Redesigning an antibody Fv against a bacterial DUF1232 protein

Target, a bacterial DUF1232 domain-containing protein: MDSYKEYKEKSKIVEESFWGKLERVGSKITFAKDLKALFSYFRDPSIRWYRKTIIVAALIYFISPIDAIPDMAPLVGYLDDLGVITALLKYLGSEILPYYEK

Starting Fv: VH: EVQLVESGGGLVQPGGSLRLSCAASGFTVSNKDMSWVRQAPGKGLEWVATIDSDDDSTYYLDSVKGRFTISRDSSKNTLYLQMNSLRAEDTAVYYCAPGVGSLFDYWGQGTLVTVSS VL: DIQMTQSPSSLSASVGDRVTITCKASQNIYFRLAWYQQKPGKAPKTLIYLASVLWTGVPSRFSGSGSGTDFTLTISSLQPEDFATYFCLQNLIPPSTFGQGTKVEIK

Predicted structure:
Amino acid sequence: MDSYKEYKEKSKIVEESFWGKLERVGSKITFAKDLKALFSYFRDPSIRWYRKTIIVAALIYFISPIDAIPDMAPLVGYLDDLGVITALLKYLGSEILPYYEK
Amino acid sequence: EVQLVESGGGLVQPGGSLRLSCAASGFTVSNKDMSWVRQAPGKGLEWVATIDSDDDSTYYLDSVKGRFTISRDSSKNTLYLQMNSLRAEDTAVYYCAPGVGSLFDYWGQGTLVTVSS
Amino acid sequence: DIQMTQSPSSLSASVGDRVTITCKASQNIYFRLAWYQQKPGKAPKTLIYLASVLWTGVPSRFSGSGSGTDFTLTISSLQPEDFATYFCLQNLIPPSTFGQGTKVEIK
């Protein structure tokens, strides 16, 4: 129960903050398309919540530098933790591919 | 099922122009990044151009910048490559390839462009 | 630009052999590497993406490994239909670049 409630709280943060963060860093970040695909996967209601927990954690990590250190966060936040995003894409494998379409 | 049919290739003299078309079915051209990739006879693959699905930004191989223009027509579900000031080194089979993430997931069968006197 | 160097340029192997093809990037591309198979007169076909994830319908005898700059495609038991040229691709940093290809001949 506690993990489901934590998931719902973090999911709300991701839904509210993801596009604002992505717009601030712009299309110049190398993994922008990948982040959009992960967000679309997260938003798909046919995917069970426990499949999404690690995606929510990664998206919270992407969003978090905005809140902690605004002036310094753009440099750190633009330097994606490439290992995290790539590992997550490999974890999902082919499941993520439909979510690259608009 | 996805289908890609390239057309518009042919024989042209150096300095000439051609317009390649890639008619797509099974998906909407404007919803995916779209690229042209070419292969000279007996040679490897070379990326030529991409049009971005989000904002229609275009990117080109340095050797074709200013000569080639990638575009699409959503009403015809078709990708285009306008090739001007053609050179002998542009001789190749040209493939239309939609992108997914960091890869080209489907390829057409290609259309041959020959630039020769 | 990122240069992709494949080795060997060609190889001959018997049905049932284990075949290994390598691809080296001139700079770190993390896991952002794909492998393609191309048979004569045909368009390329996707085998592997993200260095190690099999494309839908690809036989499990194909596998990919590596990260950073050094990558490997392995065919665990070569079949007659695996006669082809194999290419690696990086699509992390424009321009997208392919390796020069490895021709695999069945003998």
């Amino acid at each position: 129960m506690d993990s489901y409630k934590e998931y719902k709280e973090k999911s709300k943060i991701v839904e509210e903050s993801f596009w604002g963060k992505l717009e601030r860093v712009g299309s110049k970040i190398t993994f922008a398309k990948d982040l959009k695909a992960l967000f679309s996967y997260f938003r798909d209601p046919s995917i069970r919540w426990y499949r999404k927990t690690i995606i929510v954690a990664a998206l919270i990590y992407f969003i978090s530098p905005i809140d902690a250190i605004p002036d310094m966060a753009p440099l750190v936040g633009y330097l994606d933790d490439l290992g995290v995003i790539t590992a997550l894409l490999k974890y999902l494998g082919s499941e993520i591919l439909p979510y690259y379409e608009k | 099922e996805v289908q890609l049919v390239e057309s518009g290739g042919g024989l042209v003299q150096p300095g000439g122009s051609l317009r390649l078309s890639c008619a797509a079915s099974g998906f909407t051209v404007s919803n995916k990044d779209m690229s042209w990739v070419r292969q000279a006879p007996g040679k490897g693959l070379e990326w030529v151009a991409t049009i971005d699905s989000d904002d229609d930004s275009t990117y080109y191989l340095d050797s074709v910048k200013g000569r080639f223009t990638i575009s699409r027509d959503s009403s015809k579900n078709t990708l285009y490559l306008q090739m001007n000031s053609l050179r002998a080194e542009d001789t190749a089979v040209y493939y239309c390839a939609p992108g997914v993430g960091s890869l080209f997931d489907y390829w057409g069968q290609g259309t041959l462009v020959t630039v020769s006197s | 630009d990122i240069q992709m160097t494949q080795s060997p340029s060609s190889l001959s192997a018997s049905v049932g052999d284990r075949v290994t093809i390598t691809c080296k990037a001139s700079q770190n591309i993390y896991f952002r590497l794909a492998w393609y198979q191309q048979k004569p007169g045909k368009a390329p076909k996707t085998l592997i993406y993200l260095a190690s994830v099999l494309w839908t319908g690809v036989p499990s005898r194909f596998s990919g490994s590596g990260s950073g700059t050094d990558f490997t495609l392995t065919i665990s038991s070569l079949q007659p239909e695996d006669f082809a040229t194999y290419f690696c691709l990086q699509n992390l940093i424009p321009p997208s670049t392919f390796g020069q290809g490895t021709k695999v001949e069945i003998k």

The site spans helices and neighboring loops. Initially, the heavy chain meets K33, K36 and the C-terminal tail, while the light chain covers T30, F31, D34 and a helical face from L82 to L97. Binder residues carry H: or L:, numbered sequentially along each chain; target residues have no prefix. All structures and outcomes here are computed, not measured. Each candidate is built on the current lead and compared with it.

The first candidate changes S to K at position H:30, which grazes K102, and R to K at L:32, which forms a salt bridge with D34. The prediction is essentially unchanged, and the starting design stays. H:K30 finds no steady partner, while L:K32 keeps the bridge, so either base seems able to serve D34.

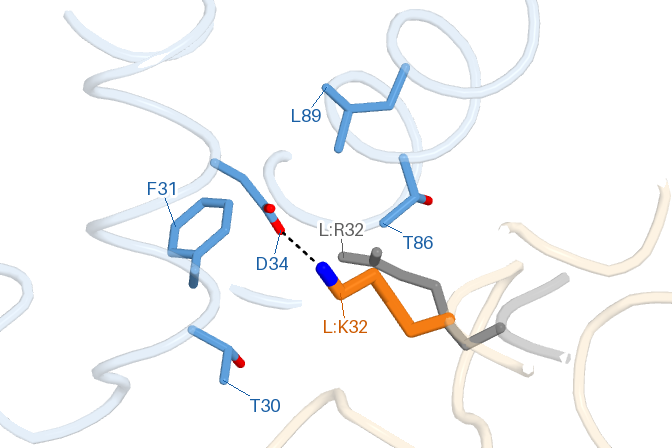
R to K at L:32 near T30, F31 and D34, with the old side chain gray, the new one orange and target residues blue. The close-ups each come from a single predicted structure, whose polar contacts are dashed; the text goes by what most predictions agree on, which may be fewer bonds.

Next come D to E at H:52, G to E at H:101, F to K at L:31 and S to M at L:52. The originals respectively pair with K33, brush D34 and Y100, lie against T86 and K90, and hydrogen-bond to K90. A large predicted loss follows, with no reliable binding mode. Like charges placed near D34 and K90 are plausible causes.

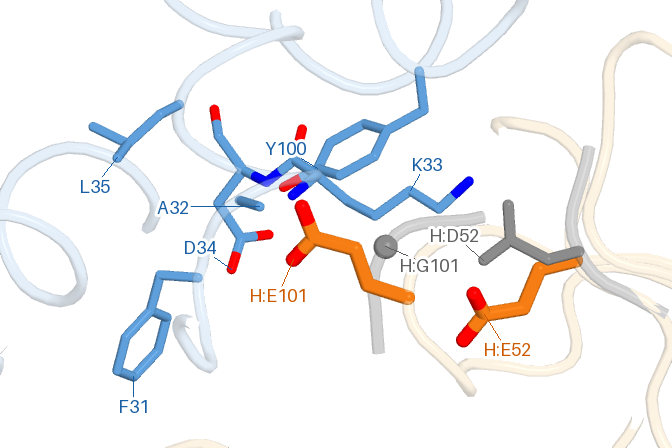
G to E at H:101 and D to E at H:52, overlaid on the earlier pose near K33, D34 and Y100.

Another candidate changes S to Q at H:53, which has a backbone hydrogen bond to K102, plus S to L at H:102 and I to L at L:93, neither in steady contact. This gives a predicted gain and becomes the current lead. H:Q53 adds a hydrogen bond to the Y100 backbone, H:L102 packs against Y100, and L:L93 reaches T30. Longer reach and added nonpolar contact may both contribute.

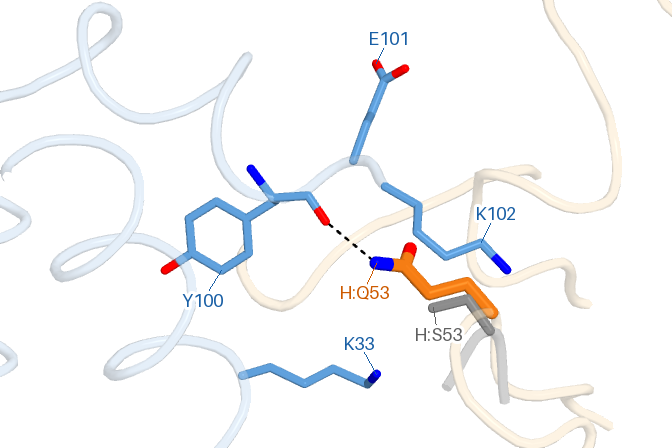
S to Q at H:53 beside Y100, E101 and K102.

Now L to Y at H:102 joins Y to F at L:30 and L to N at L:92. H:L102 touches Y100, L:L92 touches F31, and L:Y30 hydrogen-bonds to D80 while contacting L82, G83 and T86. The result is a predicted loss. H:Y102 turns to bond with D34, L:F30 retains only L82, and L:N92 merely skims T30. The new bond apparently cannot repay the lost contacts.

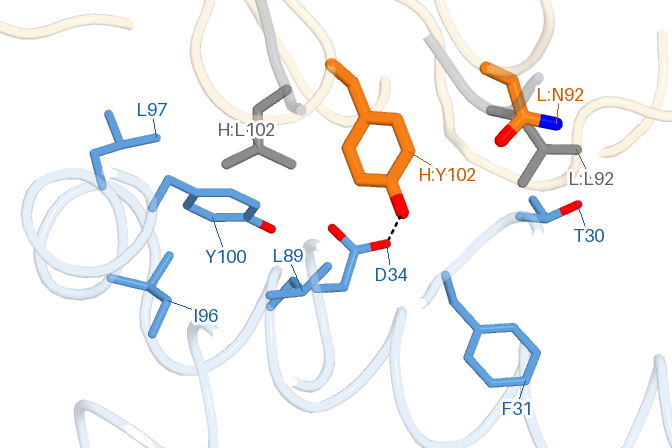
L to Y at H:102 and L to N at L:92, with T30, F31, D34 and Y100.

L to S at H:103, which lightly touches L97, is paired with R to L at L:32, which contacts F31 and bridges to D34. The predicted loss is large, and the Fv finds no dependable placement. Leucine cannot balance the charge of D34, though shrinking H:103 may also hurt.

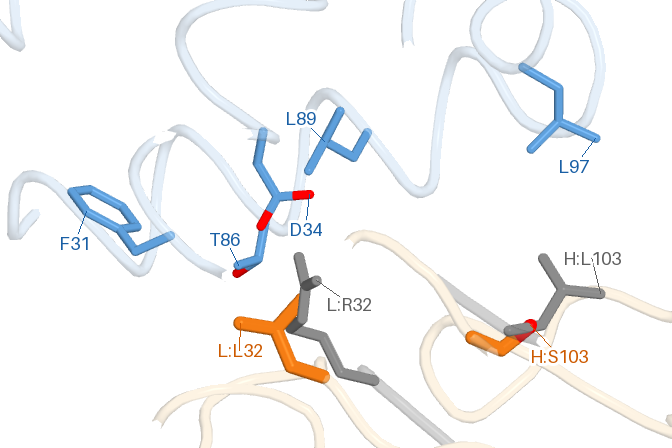
R to L at L:32 and L to S at H:103, with F31, D34 and L97.

The next candidate changes D to S at H:55 and Y to F at H:59, both without steady contacts, and Y to W at L:30, on the patch from D80 to T86. It shows a predicted loss. The heavy-chain positions remain unengaged, and L:W30 only brushes D81 and T86. The larger ring probably fits poorly and gives up the D80 bond.

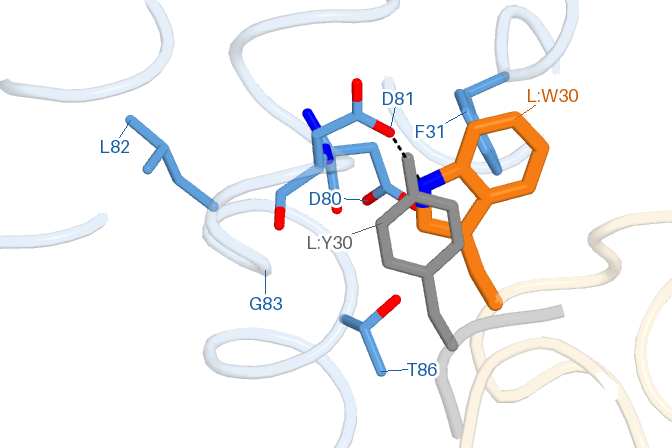
Y to W at L:30 among D80, D81, L82, G83 and T86.

D to R at H:33, a salt-bridge partner of K33, comes with F to M at L:31, against T86 and K90. Together they bring a predicted loss. L:M31 keeps both neighbors, but H:R33 disengages, making charge reversal beside K33 the likelier cause.

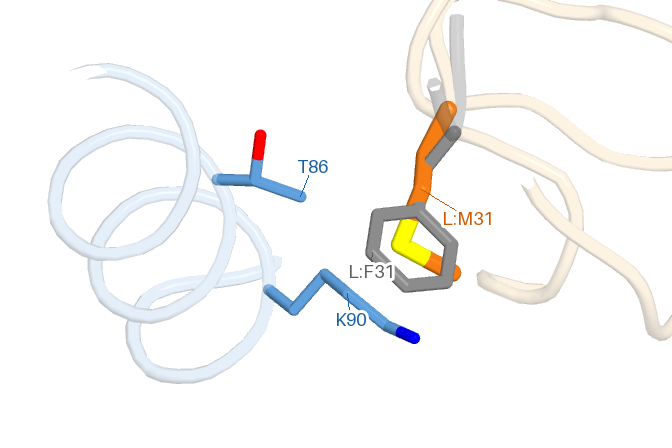
F to M at L:31 beside T86 and K90, with the old binder overlaid on the new pose.

Two changes return together: Y to F at H:59, which lacks a steady partner, and L to Y at H:102, on Y100. A predicted loss results. H:F59 stays out of contact and H:Y102 still meets Y100, so the contacts offer no explanation.

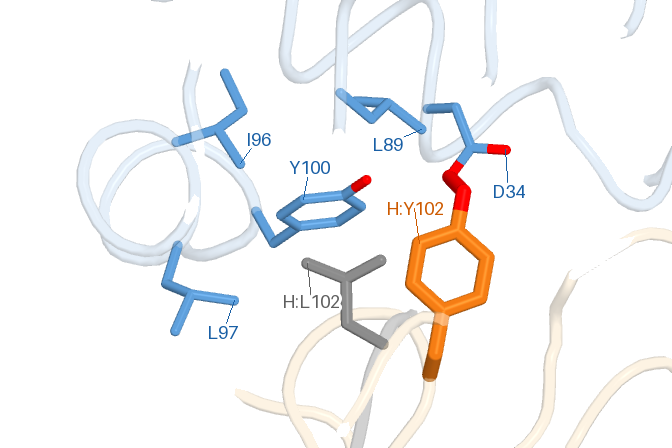
L to Y at H:102 near D34, L97 and Y100.

The following candidate changes S to I at H:30, K to R at H:32, R to L at L:32 and Y to K at L:49. The old residues respectively hydrogen-bond to K102, pair with E101, pair with D34, and cover G93, S94 and L97. The outcome is a predicted loss, with a shifted pose. H:R32 keeps its salt bridge, but H:I30 lets go, L:L32 moves to T86 and L:K49 scarcely reaches L97. Several anchors vanish at once, so the blame may be shared.

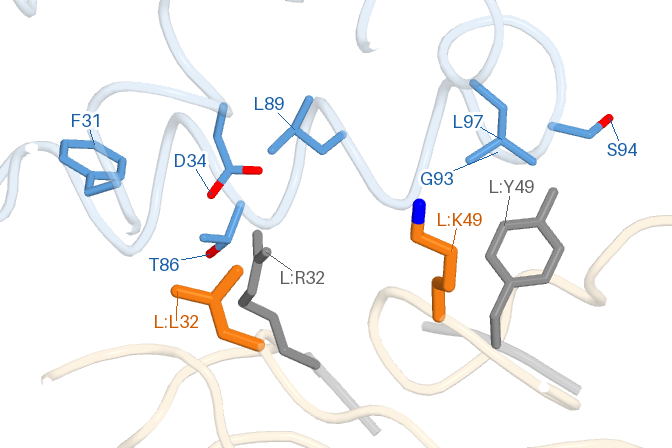
R to L at L:32 and Y to K at L:49, with D34, T86, G93, S94 and L97.

N to D at H:31, bonded backbone to backbone with K102, accompanies L to A at L:92, on F31, and L to F at L:93, on T30. The prediction holds level, and the current lead stays. H:D31 preserves the bond, which needs no particular side chain. L:A92 loses F31 while L:F93 finds L82, perhaps an even trade.

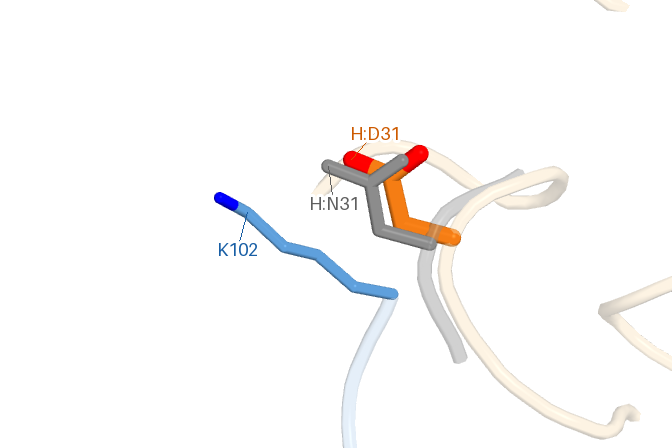
N to D at H:31 beside K102.

Then come D to E at H:52, paired with K33, G to P at H:101, just touching Y100, and L to M at L:92, on F31. There is no clear predicted gain or loss, so none is kept. H:E52 holds its bridge, showing that this change can be tolerated. H:P101 meets K33 and Y100, and L:M92 meets T30 and L82, but the lost H:N31–K102 bond and H:D54–K33 bridge may offset these additions.

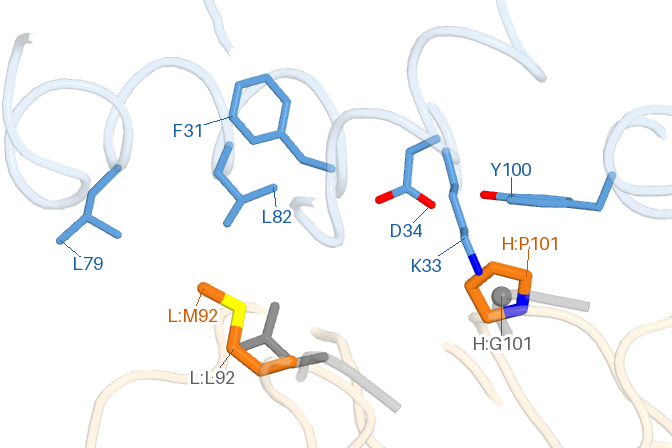
L to M at L:92 and G to P at H:101, with F31, K33, L82 and Y100.

Another candidate combines D to S at H:54, V to M at H:100 and Y to K at L:49. H:D54 pairs with K33 and K36, H:V100 rests on Y100, and L:Y49 lies over G93, S94 and L97. This produces a large predicted loss and no trustworthy pose. Removing both an acid and a broad aromatic surface probably undermines separate parts of the interface.

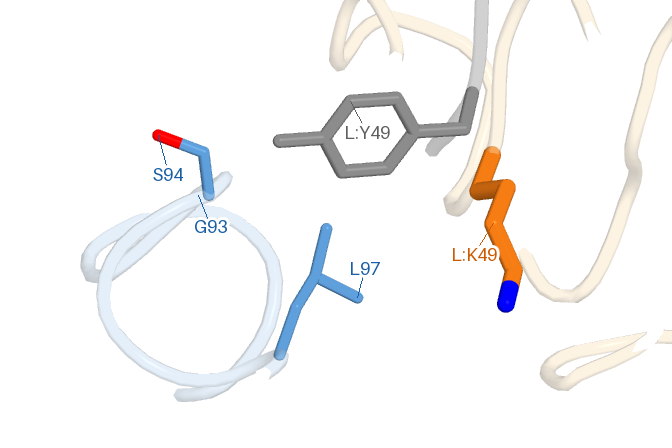
Y to K at L:49 beside G93, S94 and L97.

R to Q at L:32, the partner of F31 and D34, is tried with L to P at L:50, which contacts L89. The model returns a large predicted loss and cannot settle on a binding mode. Glutamine is polar but cannot form the salt bridge, and proline may distort its loop.

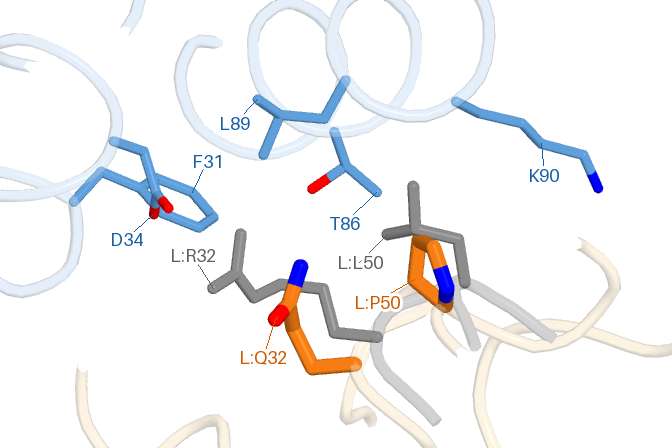
R to Q at L:32 and L to P at L:50, overlaid on the earlier pose near F31, D34 and L89.

R to K at L:32, again facing F31 and D34, now accompanies P to I at L:94, which has no steady contact. The pair yields a predicted gain and becomes the current lead. L:K32 keeps D34 and hydrogen-bonds to T30. L:I94 packs against K28 and bonds with it backbone to backbone, while L:N91, L:L92 and H:G101 gain backbone bonds involving T30. Replacing proline supplies an amide hydrogen and may let the loop align with the target. The earlier level result with L:K32 points toward L:I94, although the backgrounds differ.

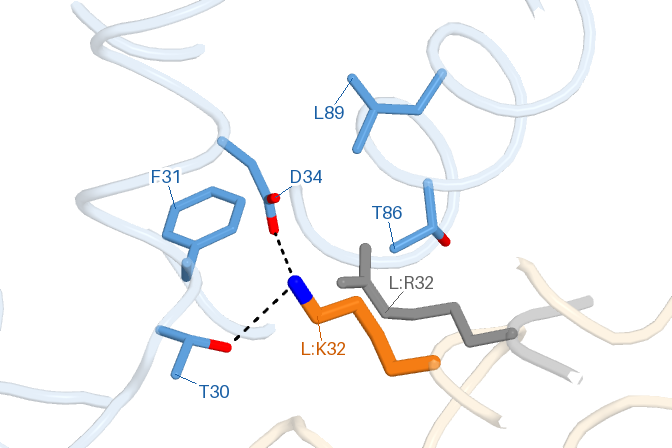
R to K at L:32 with T30, F31, D34 and T86.

The next changes are V to I at H:100, which grazes T30, and G to L at H:101, whose backbone hydrogen-bonds to it. They give a predicted loss. H:I100 reaches K33, and H:L101 trades the bond for packing on T30. Leucine may crowd this spot, though the contacts leave the cause uncertain.

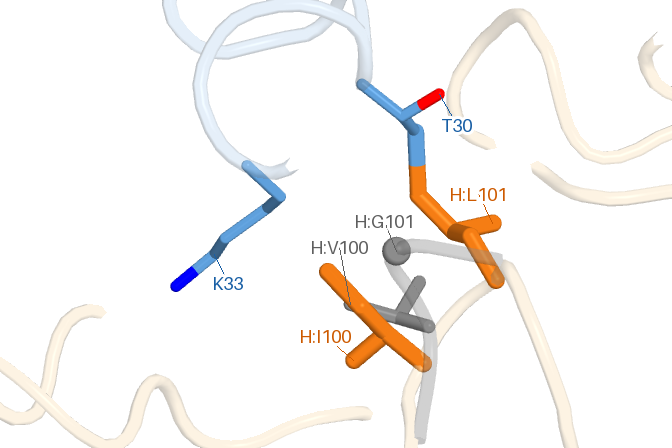
G to L at H:101 and V to I at H:100, beside T30 and K33.

V to I at H:100, near T30, returns with K to R at H:32, F to G at L:31 and L to Y at L:92. H:K32 contacts E101, L:F31 covers T86 and K90, and L:L92 has backbone bonds with T30. A predicted gain makes this the current lead. L:Y92 keeps those bonds and packs against I29 and F31, H:I100 meets K33, and H:R32 stays on E101. L:G31 gives up most contact but may make room for L:Y30, which now touches F31 and bonds to T86 through its backbone. No single change can be credited.

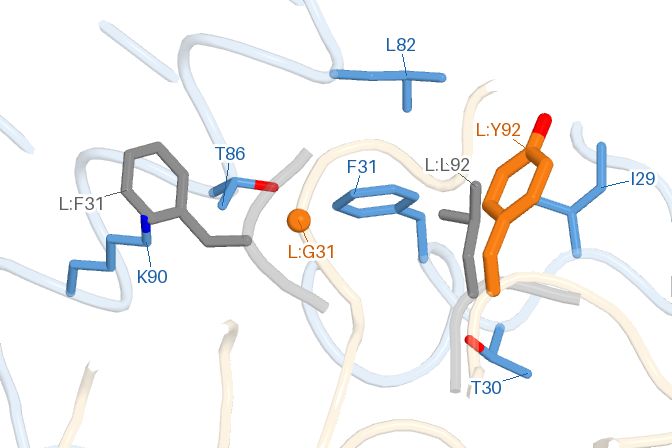
L to Y at L:92 and F to G at L:31, with I29, T30, F31, T86 and K90.

F to Y at H:27, marginally touching E101, joins Y to Q at L:30, on F31, L82 and T86, and L to K at L:93, on I29. The candidate shows a predicted loss. H:Y27 remains marginal, L:Q30 keeps only the backbone bond to T86, and L:K93 disengages. Polar side chains seem ill suited to these hydrophobic neighbors.

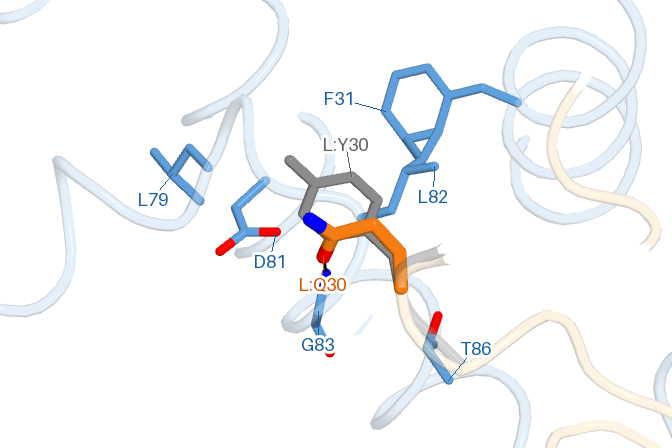
Y to Q at L:30 near F31, L82 and T86.

F to K at H:27, at the edge of E101, comes with L to V at L:93, on I29, and I to Y at L:94, against K28 and T30. The outcome is a predicted loss. Both light-chain replacements retain their partners, so those contacts do not explain it. H:K27 has no steady target contact, and losing phenylalanine there might unsettle its loop.

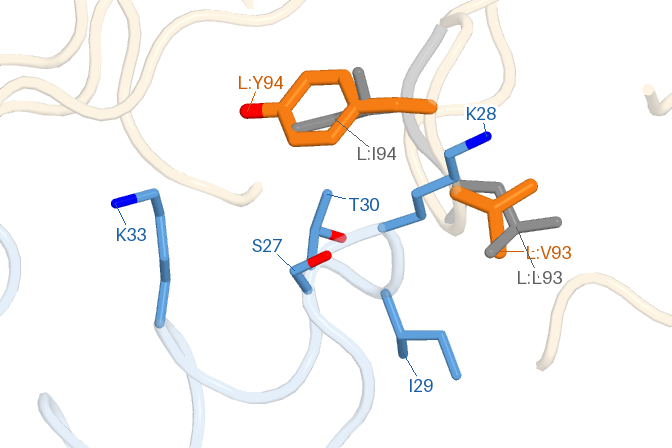
I to Y at L:94 and L to V at L:93, along K28, I29 and T30.

The current lead is thus the best design overall, with a confidently modelled interface and a large predicted gain over the start. It carries H:R32, H:Q53, H:I100, H:L102, L:G31, L:K32, L:Y92, L:L93 and L:I94.

Final Fv: VH: EVQLVESGGGLVQPGGSLRLSCAASGFTVSNRDMSWVRQAPGKGLEWVATIDQDDDSTYYLDSVKGRFTISRDSSKNTLYLQMNSLRAEDTAVYYCAPGIGLLFDYWGQGTLVTVSS VL: DIQMTQSPSSLSASVGDRVTITCKASQNIYGKLAWYQQKPGKAPKTLIYLASVLWTGVPSRFSGSGSGTDFTLTISSLQPEDFATYFCLQNYLIPSTFGQGTKVEIK

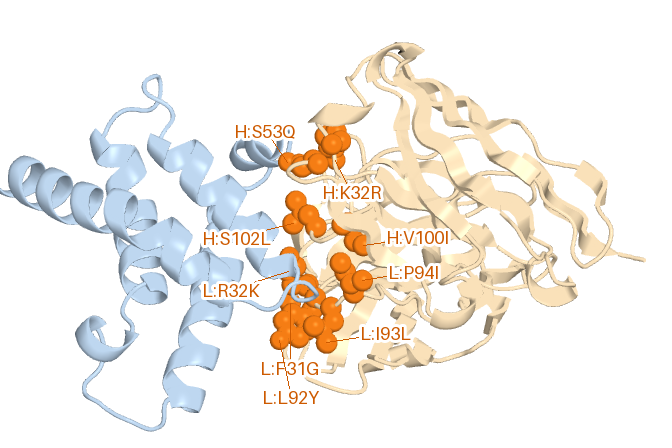
The final complex, with the target pale blue, the binder pale orange and side chains that differ from the start as orange spheres.

For this target, the predictions favor complementary charges: acids at H:33, H:52 and H:54 for K33 and K36, and lysine or arginine at L:32 for D34. They favor light-chain residues 91 to 94 hydrogen-bonding along K28 to T30, with tyrosine at L:92, leucine at L:93 and isoleucine in place of proline at L:94. Tyrosines at L:30 and L:49 cover F31, L82 and L97, while glutamine at H:53 and leucine at H:102 hold Y100 and the tail. What to avoid is inferred from combined changes: a neutral L:32, a positive H:33, lysine at L:49 or L:93, tyrosine at H:102, replacing L:Y30, and an acid or leucine at H:101.